Engineer: The target is the ferric uptake regulation protein from Gammaproteobacteria.

Target sequence: MKPDQILVEFSRHGIQPTSQRIEIAGILLERLQHLSAEQIIDRLRESGSRVSKATVYNTLNLFAERGIVKERIVDPERRFYDSNTSDHHHFYNVDSGELTDIPDDAIEFARLPDTLDEGLLESVEVVIKVRSEPSEKGV

Starting minibinder: QSPRTNPKAKQILLDFLLREGTTPEAAMQLVKNQIAALPETLRNLKAMGFSEKELQEAKEDNQDLVLDLMDIYKVIAAKHKENQ

This is the structural model for those sequences.
Amino acid sequence: MKPDQILVEFSRHGIQPTSQRIEIAGILLERLQHLSAEQIIDRLRESGSRVSKATVYNTLNLFAERGIVKERIVDPERRFYDSNTSDHHHFYNVDSGELTDIPDDAIEFARLPDTLDEGLLESVEVVIKVRSEPSEKGV
Amino acid sequence: QSPRTNPKAKQILLDFLLREGTTPEAAMQLVKNQIAALPETLRNLKAMGFSEKELQEAKEDNQDLVLDLMDIYKVIAAKHKENQ
């Protein structure tokens, strides 16, 4: 997403712009990607920004609440903010902590349970957890 | 004196407020509204369980936004006078 489109997206999602919100969105919405709050903070520091951790979390919660990004919780200690808000599936590497997209057509469900008394189906999201291979020497 | 905020992001916001279809009075009112909304962000952070030190850092971020917004207000007001 180009910088000039950030403000269009803010308007569409009811987000009042501030310089700090523009700065954070410039990192996360630059392309289709998933970033944790810590990755966003690291990129802010690389650019010389002093925006606090608390402000970053507050901003990301606002972005997820207004739907400009989607929060992906794949680990109790880690949340990712995904600039691709479409329904799709992910690999999560438990050793590296990396989240990657699975192609839409790579998963086919043979059967899903009926949602009878549970409500209307909203979405189905699959997280495939993987780990790194051990070294040749067994560690 | 080094800027406390990102100058590029500040310029993007200024350009947005000066875009066609926004009067100087409306742009200045939007700046005032943004300043008035800042205390709510601190209340949200308290509810999330951040430490007192982290809350103080966020308060300083809000102070930096106020300085940005005051600079933007001055630019809008000066352009309004220039075009009278």

Analyst: Every structure and effect here is computed rather than measured, resting on a model's assessment of the predicted interface.

Engineer: The binder's Lys10, in helix 1, only grazes target Ser19. Does mutating lysine 10 to leucine reduce predicted affinity?

Analyst: Yes, it reduces it, so the starting design stays. Leucine also just grazes Ser19, while binder Asn6 loses its hydrogen bond to target Glu23. The local contacts don't explain the drop.

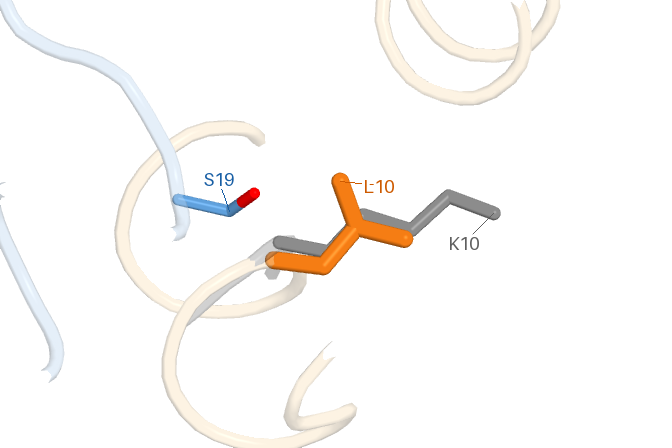
Lysine 10 to leucine beside target Ser19, with the old side chain gray, the new one orange and target residues blue. Only one of the repeated predictions is pictured each time, with dashes for its possible hydrogen bonds; a bond that most other predictions lack is treated as absent in the text.

Engineer: Binder Met48 brushes target Tyr57, Asn58 and Asn61, and binder Phe50 rests against Ala54 and Tyr57. Do methionine 48 to lysine and phenylalanine 50 to lysine weaken or strengthen the modelled grip?

Analyst: They weaken it, and both are dropped. Lys48 skims target Glu65, and Lys50 hydrogen-bonds to target Asn58. That bond probably cannot replace an aromatic ring covering a nonpolar patch.

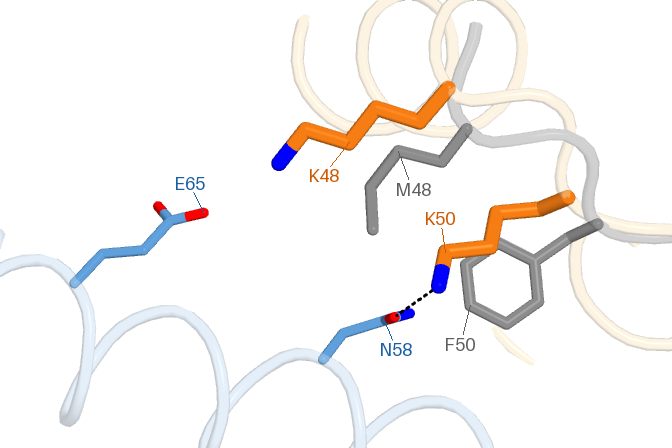
Phenylalanine 50 to lysine and methionine 48 to lysine near target Asn58 and Glu65, with the old binder laid onto the new pose.

Engineer: Binder Arg4 lies against target Arg50 despite their like charges, and binder Ala9 against Ser19 and Ile22. Arginine 4 to histidine, alanine 9 to valine and phenylalanine 50 to tyrosine: good idea or bad?

Analyst: Bad idea; predicted binding drops sharply, so none is kept. His4 has no stable contact, Val9 adds target Glu23, and Tyr50 keeps target Ala54 but loses Tyr57. That lost ring contact may matter, though no mutation is isolated.

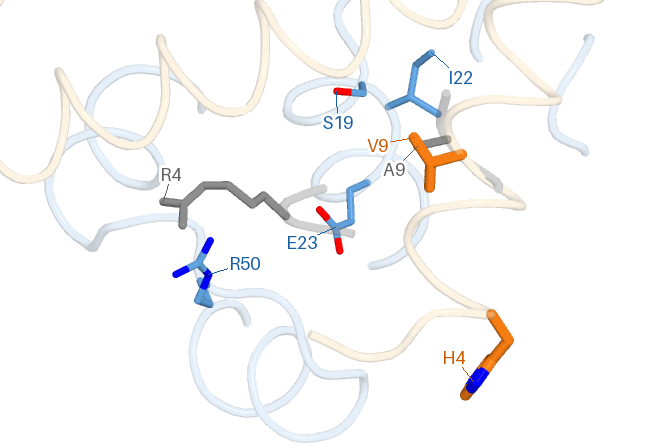
Alanine 9 to valine and arginine 4 to histidine, with target Ser19, Ile22, Glu23 and Arg50.

Engineer: Binder Leu45 touches target Ala54 and Asn58, while binder Asp61 hydrogen-bonds with Gln20, Ser52 and Thr55. Compare leucine 45 to phenylalanine, methionine 48 to alanine and aspartate 61 to leucine with the best design so far: which is predicted to bind more tightly?

Analyst: The best design so far, by a wide margin, and it stays. The variant cannot be placed reliably on the target. Leucine's side chain cannot make aspartate's hydrogen bonds, which is one plausible cause.

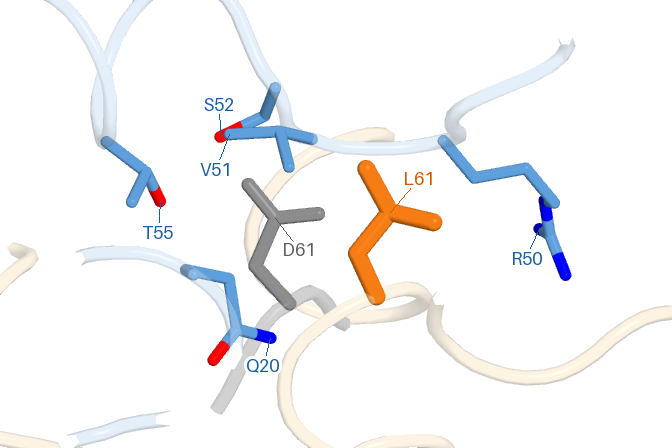
Aspartate 61 to leucine, with target Gln20, Arg50, Val51, Ser52 and Thr55.

Engineer: Binder Phe16 sits against target Leu7 and Pro17. Does phenylalanine 16 to tyrosine, with aspartate 61 to glutamate, raise, lower or preserve predicted binding?

Analyst: It raises it, and both mutations carry forward. Tyr16 keeps the same partners, and Glu61 still bonds to target Ser52 and Thr55, though not Gln20. Binder Glu54 gains a salt bridge to target Lys53, which may help, but neither mutation can take the credit alone.

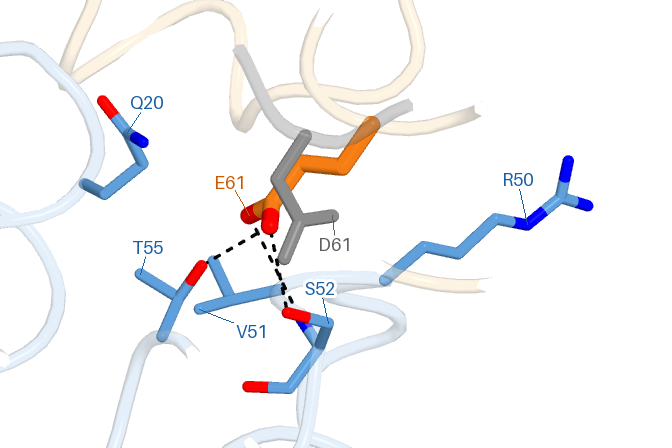
Aspartate 61 to glutamate, with target Gln20, Arg50, Val51, Ser52 and Thr55.

Engineer: Binder Thr5 just reaches target Ser19, and Tyr16 now covers target Leu7 and Pro17. Do threonine 5 to aspartate and tyrosine 16 to leucine reduce predicted affinity?

Analyst: Yes, they reduce it, so neither stays. Asp5 has no lasting contact, and Leu16 meets target Pro3, Asp4 and Leu7 but leaves Pro17. Binder Ala9 and Ile12 also lose nonpolar contacts, so an aromatic ring at 16 may seat helix 1 better.

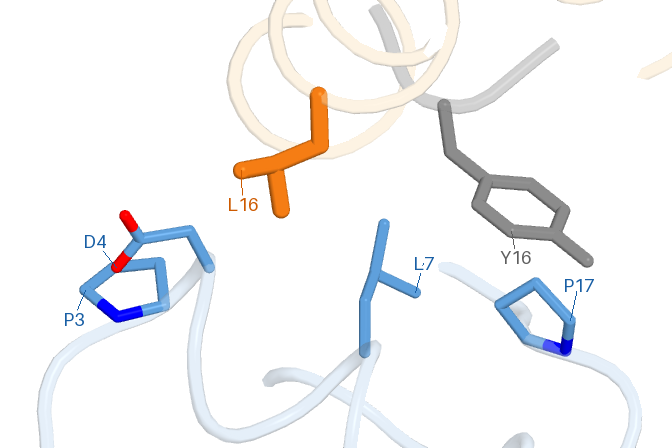
Tyrosine 16 to leucine, with target Pro3, Asp4, Leu7 and Pro17.

Engineer: Binder Ala9 currently nestles against target Ser19, Ile22 and Glu23. Would alanine 9 to asparagine, with threonine 5 to tyrosine, weaken or strengthen the modelled grip?

Analyst: It weakens it greatly, and the variant is discarded. Tyr5 finds no steady partner, and Asn9 retains only Ser19. A polar amide probably suits the nonpolar Ile22 poorly, although the tyrosine may share the blame.

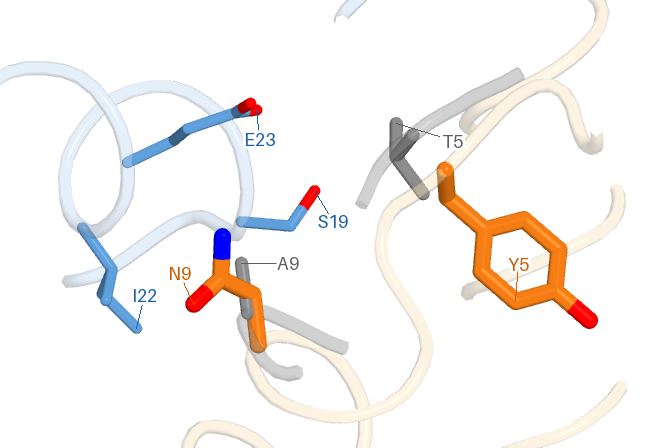
Alanine 9 to asparagine and threonine 5 to tyrosine, with target Ser19, Ile22 and Glu23.

Engineer: In binder helix 3, Glu57 touches target Ser52, and Glu61 bonds to Ser52 and Thr55. Glutamate 57 to aspartate and glutamate 61 to histidine: good idea or bad?

Analyst: Bad idea; computed binding falls steeply, and both are dropped. Asp57 loses contact, and His61 merely brushes target Gln20, Ser52 and Thr55. The hydroxyls and backbone there likely favor a carboxylate, which can accept several hydrogen bonds at once.

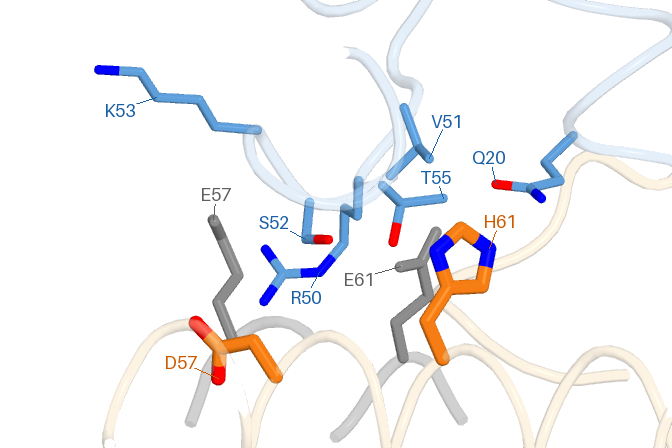
Glutamate 61 to histidine and glutamate 57 to aspartate, with target Gln20, Ser52, Lys53 and Thr55.

Engineer: Binder Leu65, also in helix 3, leans on target Gln20. Which is expected to bind more tightly, the leucine 65 to aspartate variant or the best design so far?

Analyst: The variant, so Asp65 carries forward. It sits against target Thr18, while binder Leu30 and Asn33 gain hydrogen bonds with target Gln16, and helix 1 loses some contacts and gains another. A small polar side chain plausibly fits this polar stretch better than leucine, though part of the benefit may be indirect.

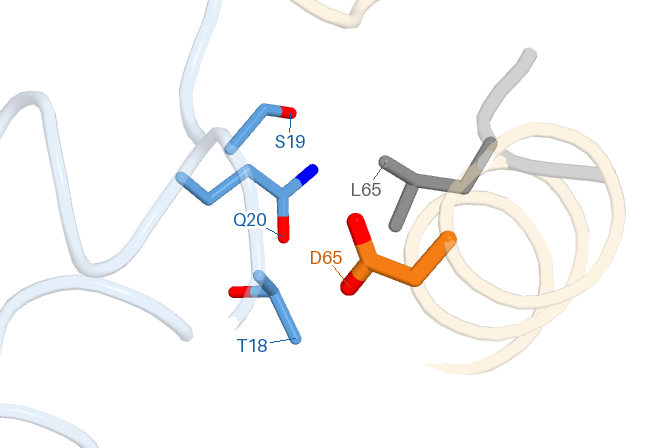
Leucine 65 to aspartate, with target Thr18, Ser19 and Gln20.

Engineer: Binder Leu45 contacts target Ala54 and Asn58, while binder Met48 and Glu57 make only glancing contacts. Do leucine 45 to isoleucine, methionine 48 to isoleucine and glutamate 57 to valine raise, lower or preserve predicted binding?

Analyst: They preserve it, and are not adopted. Ile45 keeps the same partners, Ile48 settles against target Tyr57, and Val57 skims target Ser52. This edge seems to tolerate similar nonpolar side chains.

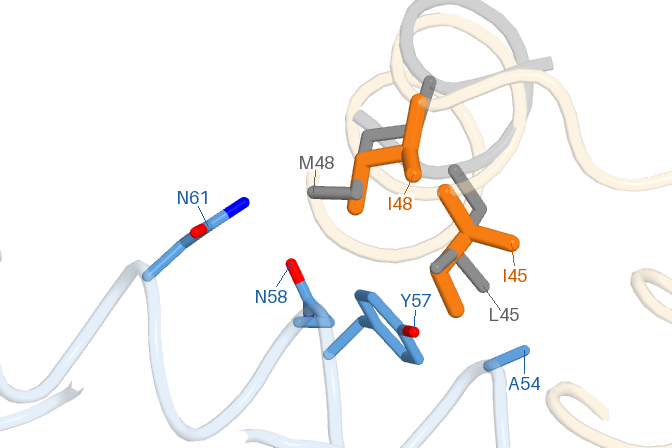
Leucine 45 to isoleucine and methionine 48 to isoleucine, with target Ala54, Tyr57, Asn58 and Asn61.

Engineer: Binder Thr5 grazes target Ser19 and Gln20, and binder Arg19 forms a salt bridge with target Asp4. Do threonine 5 to tyrosine and arginine 19 to valine reduce predicted affinity?

Analyst: Yes, they reduce it, so both are left behind. Tyr5 only brushes target Arg50, and Val19 has no stable contact. The bridge is gone, but the cost could equally come from the bulky tyrosine or from valine's poor fit in helices.

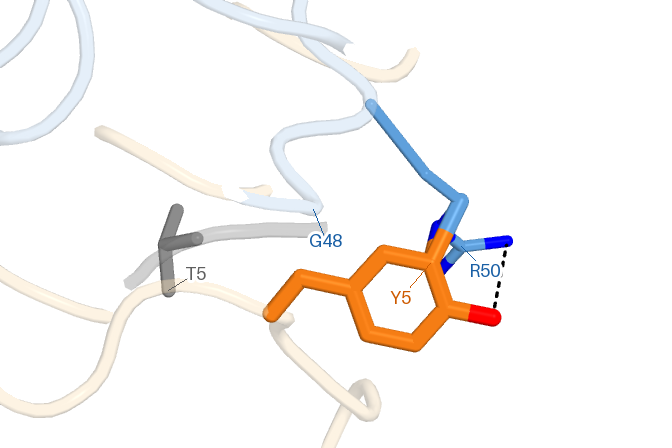
Threonine 5 to tyrosine near target Gly48 and Arg50, with the old binder laid onto the new pose.

Engineer: At that same bridge to target Asp4, does arginine 19 to lysine alone weaken or strengthen the modelled grip?

Analyst: Neither, it is essentially unchanged, and Arg19 stays. Lys19 keeps the positive charge but hardly reaches Asp4, suggesting that the salt bridge itself contributes little.

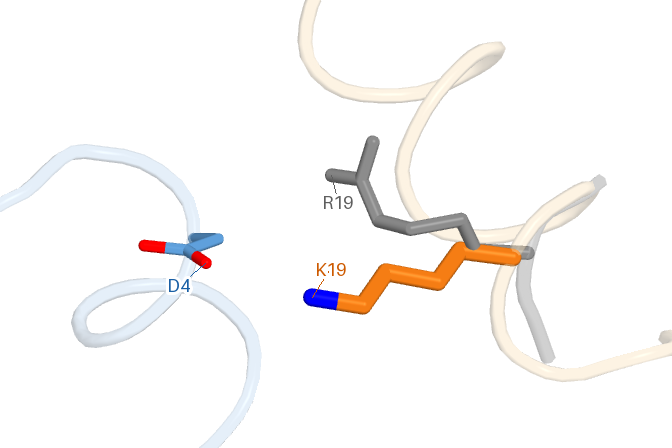
Arginine 19 to lysine beside target Asp4.

Engineer: Binder Ala9 touches target Ser19 and Ile22, and binder Tyr16 touches Leu7. Alanine 9 to tyrosine, tyrosine 16 to phenylalanine and arginine 19 to lysine: good idea or bad?

Analyst: Neither, really. Predicted binding holds steady, and nothing carries forward. Tyr9 adds target Glu23, Phe16 adds target Asp4 and Val8, and Lys19 bridges to Asp4. Binder Asn6 loses its hold on Glu23, perhaps offsetting the gains. Position 9 apparently has room for a ring.

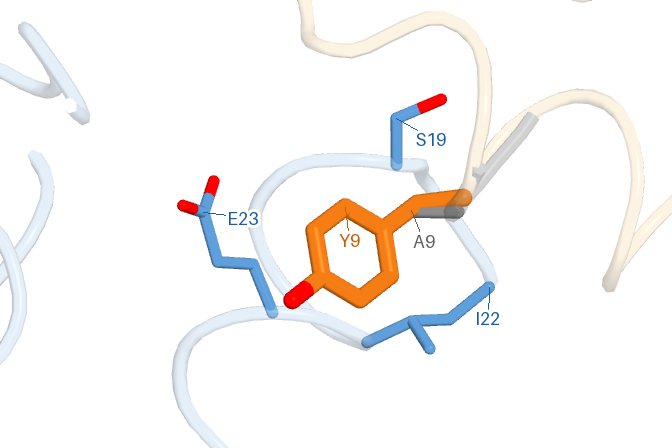
Alanine 9 to tyrosine, with target Ser19, Ile22 and Glu23.

Engineer: Binder Leu13 meets target Leu7 and Pro17, Phe50 covers target Lys53, Ala54 and Tyr57, and Asp65 meets target Thr18. Compare leucine 13 to isoleucine, phenylalanine 50 to arginine and aspartate 65 to glutamate with the best design so far: which has tighter predicted binding?

Analyst: The best design so far, by a long way, so it stands. The variant has no trustworthy placement, leaving no contacts to interpret. Swapping the ring at 50 for a charge is a reasonable suspect, echoing the lysine there, but the other mutations may contribute.

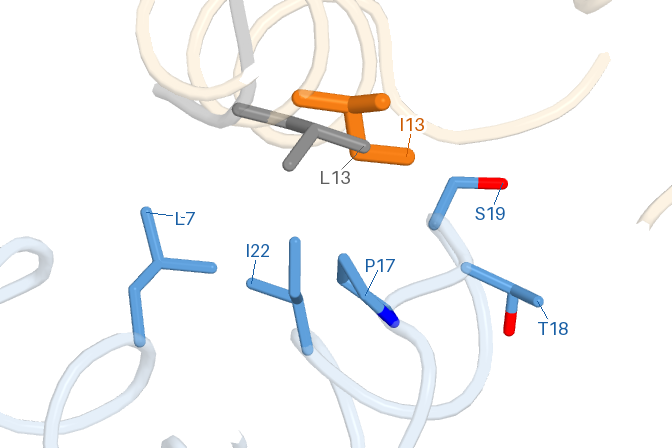
Leucine 13 to isoleucine, with target Leu7, Pro17, Thr18, Ser19 and Ile22.

Engineer: Binder Thr5 still skims the target, Thr22 has no steady contact, and Glu61 bonds to target Ser52 and Thr55. Do threonine 5 to serine, threonine 22 to valine and glutamate 61 to aspartate raise, lower or preserve predicted binding?

Analyst: They raise it, and all are kept. Ser5 and Val22 make no stable contact. Asp61 retains those bonds and regains a backbone hydrogen bond with target Gln20, while binder Leu13 trades target Leu7 for Thr18 and Ile22. The shorter acid may fit better now, but the opposite swap was also part of a gain, so neither acid is clearly superior.

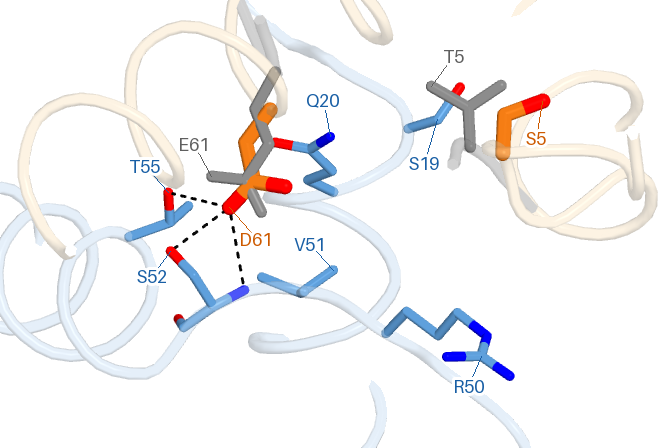
Glutamate 61 to aspartate and threonine 5 to serine, with target Ser19, Gln20, Ser52 and Thr55.

Engineer: Binder Arg19 pairs with target Asp4, and binder Asp68 hydrogen-bonds to target Ser19. Do arginine 19 to histidine and aspartate 68 to tyrosine reduce predicted affinity?

Analyst: Yes, they reduce it, and are dropped. Neither new residue holds a contact, and binder Asp65 loses its bond to the backbone of target Gln20. New hydrogen bonds from binder Arg4, Ser5 and Asn6 apparently cannot make up for the disturbed polar network on helix 3.

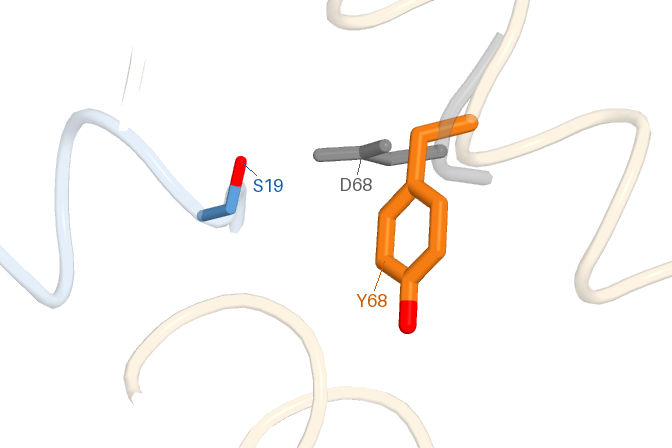
Aspartate 68 to tyrosine beside target Ser19.

Engineer: Binder Thr41 grazes target Asn58, Leu45 rests on target Ala54, and Ala58 brushes target Ser52, Ala54 and Thr55. Would threonine 41 to isoleucine, leucine 45 to methionine and alanine 58 to glycine weaken or strengthen the modelled grip?

Analyst: Neither, it is about the same, so the design is unchanged. Met45 spreads across target Ala54, Thr55 and Asn58, while Ile41 and Gly58 stay marginal. The added contact may be worth little, or be offset by glycine loosening helix 3.

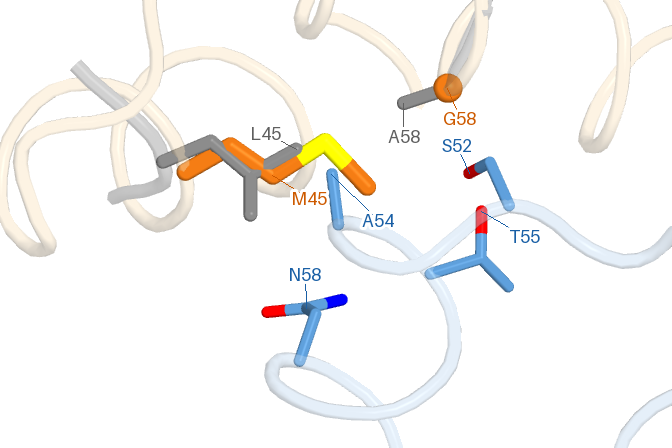
Leucine 45 to methionine and alanine 58 to glycine, with target Ser52, Ala54, Thr55 and Asn58.

Engineer: Binder Leu30, in helix 2, lies against target Gln16 and shares a backbone hydrogen bond with it. Leucine 30 to methionine, plus arginine 19 to lysine at the bridge to target Asp4: good idea or bad?

Analyst: Neither; expected binding holds steady, and they are not adopted. Met30 keeps both interactions and adds target Pro17, while Lys19 loses the bridge. The backbone bond probably depends little on which of these side chains is present.

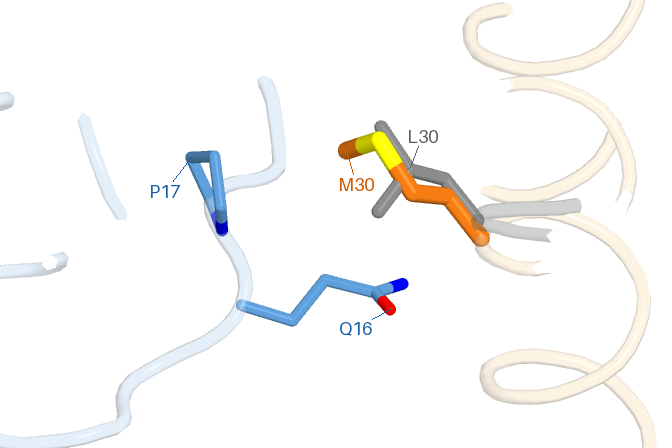
Leucine 30 to methionine, with target Gln16 and Pro17.

Engineer: Binder Thr41 skims target Asn58, Phe50 covers target Lys53, Ala54 and Tyr57, and Asp61 bonds with target Gln20, Ser52 and Thr55. Compare threonine 41 to tyrosine, phenylalanine 50 to tryptophan and aspartate 61 to phenylalanine with the best design so far: which is predicted to bind more tightly?

Analyst: The best design so far, by a large margin. Tyr41 hydrogen-bonds to Thr55 and Trp50 keeps the same partners. Phe61 retains the backbone bond with Gln20 but loses those to Ser52 and Thr55. That loss is the likeliest cause, since every variant without an acid at 61 fares much worse.

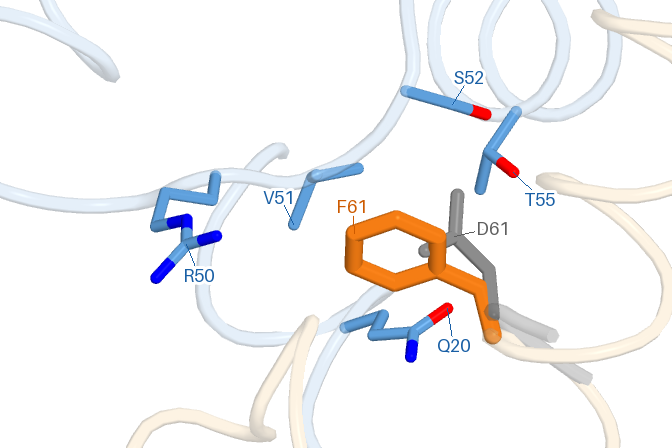
Aspartate 61 to phenylalanine, with target Gln20, Arg50, Val51, Ser52 and Thr55.

Engineer: Which design comes out best overall?

Analyst: The one carrying threonine 5 to serine, phenylalanine 16 to tyrosine, threonine 22 to valine and leucine 65 to aspartate, with position 61 back at aspartate. Its predicted binding is far better than the starting design's, and its interface is confidently modelled.

Final sequence: QSPRSNPKAKQILLDYLLREGVTPEAAMQLVKNQIAALPETLRNLKAMGFSEKELQEAKEDNQDDVLDLMDIYKVIAAKHKENQ

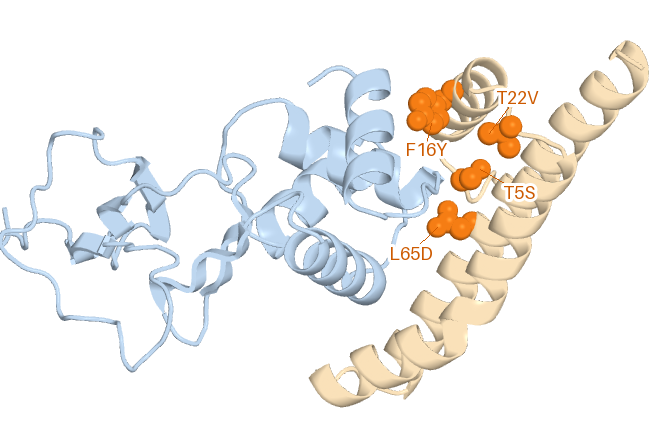
The whole final complex, with the target pale blue, the binder pale orange and side chains that differ from the start as orange spheres.

Engineer: What does this target want from a binder?

Analyst: The predictions favor acidic hydrogen-bonding side chains along helix 3. That means aspartate or glutamate at 61 for target Ser52 and Thr55, aspartate at 65 for target Thr18 and Gln20, and probably aspartate at 68 for target Ser19. Only Asp65 is shown to help in isolation.

Around that polar center, they favor nonpolar cover. Binder Ala9, Ile12, Leu13 and an aromatic residue at 16 meet target Pro3, Leu7, Pro17 and Ile22. Binder Phe50 and an aliphatic residue at 45 cover the patch around target Ala54 and Tyr57. Binder Leu30, Asn33 and Gln34 add hydrogen bonds with target Gln16, as binder Asn6 does with target Glu23.

They disfavor losing the acid at 61, a positive charge at 50, asparagine at 9, and tyrosine or aspartate at 5, though each warning comes from combined mutations. Arginine and lysine serve equally at 19, and extra contact at the edges brings no predicted gain in these variants.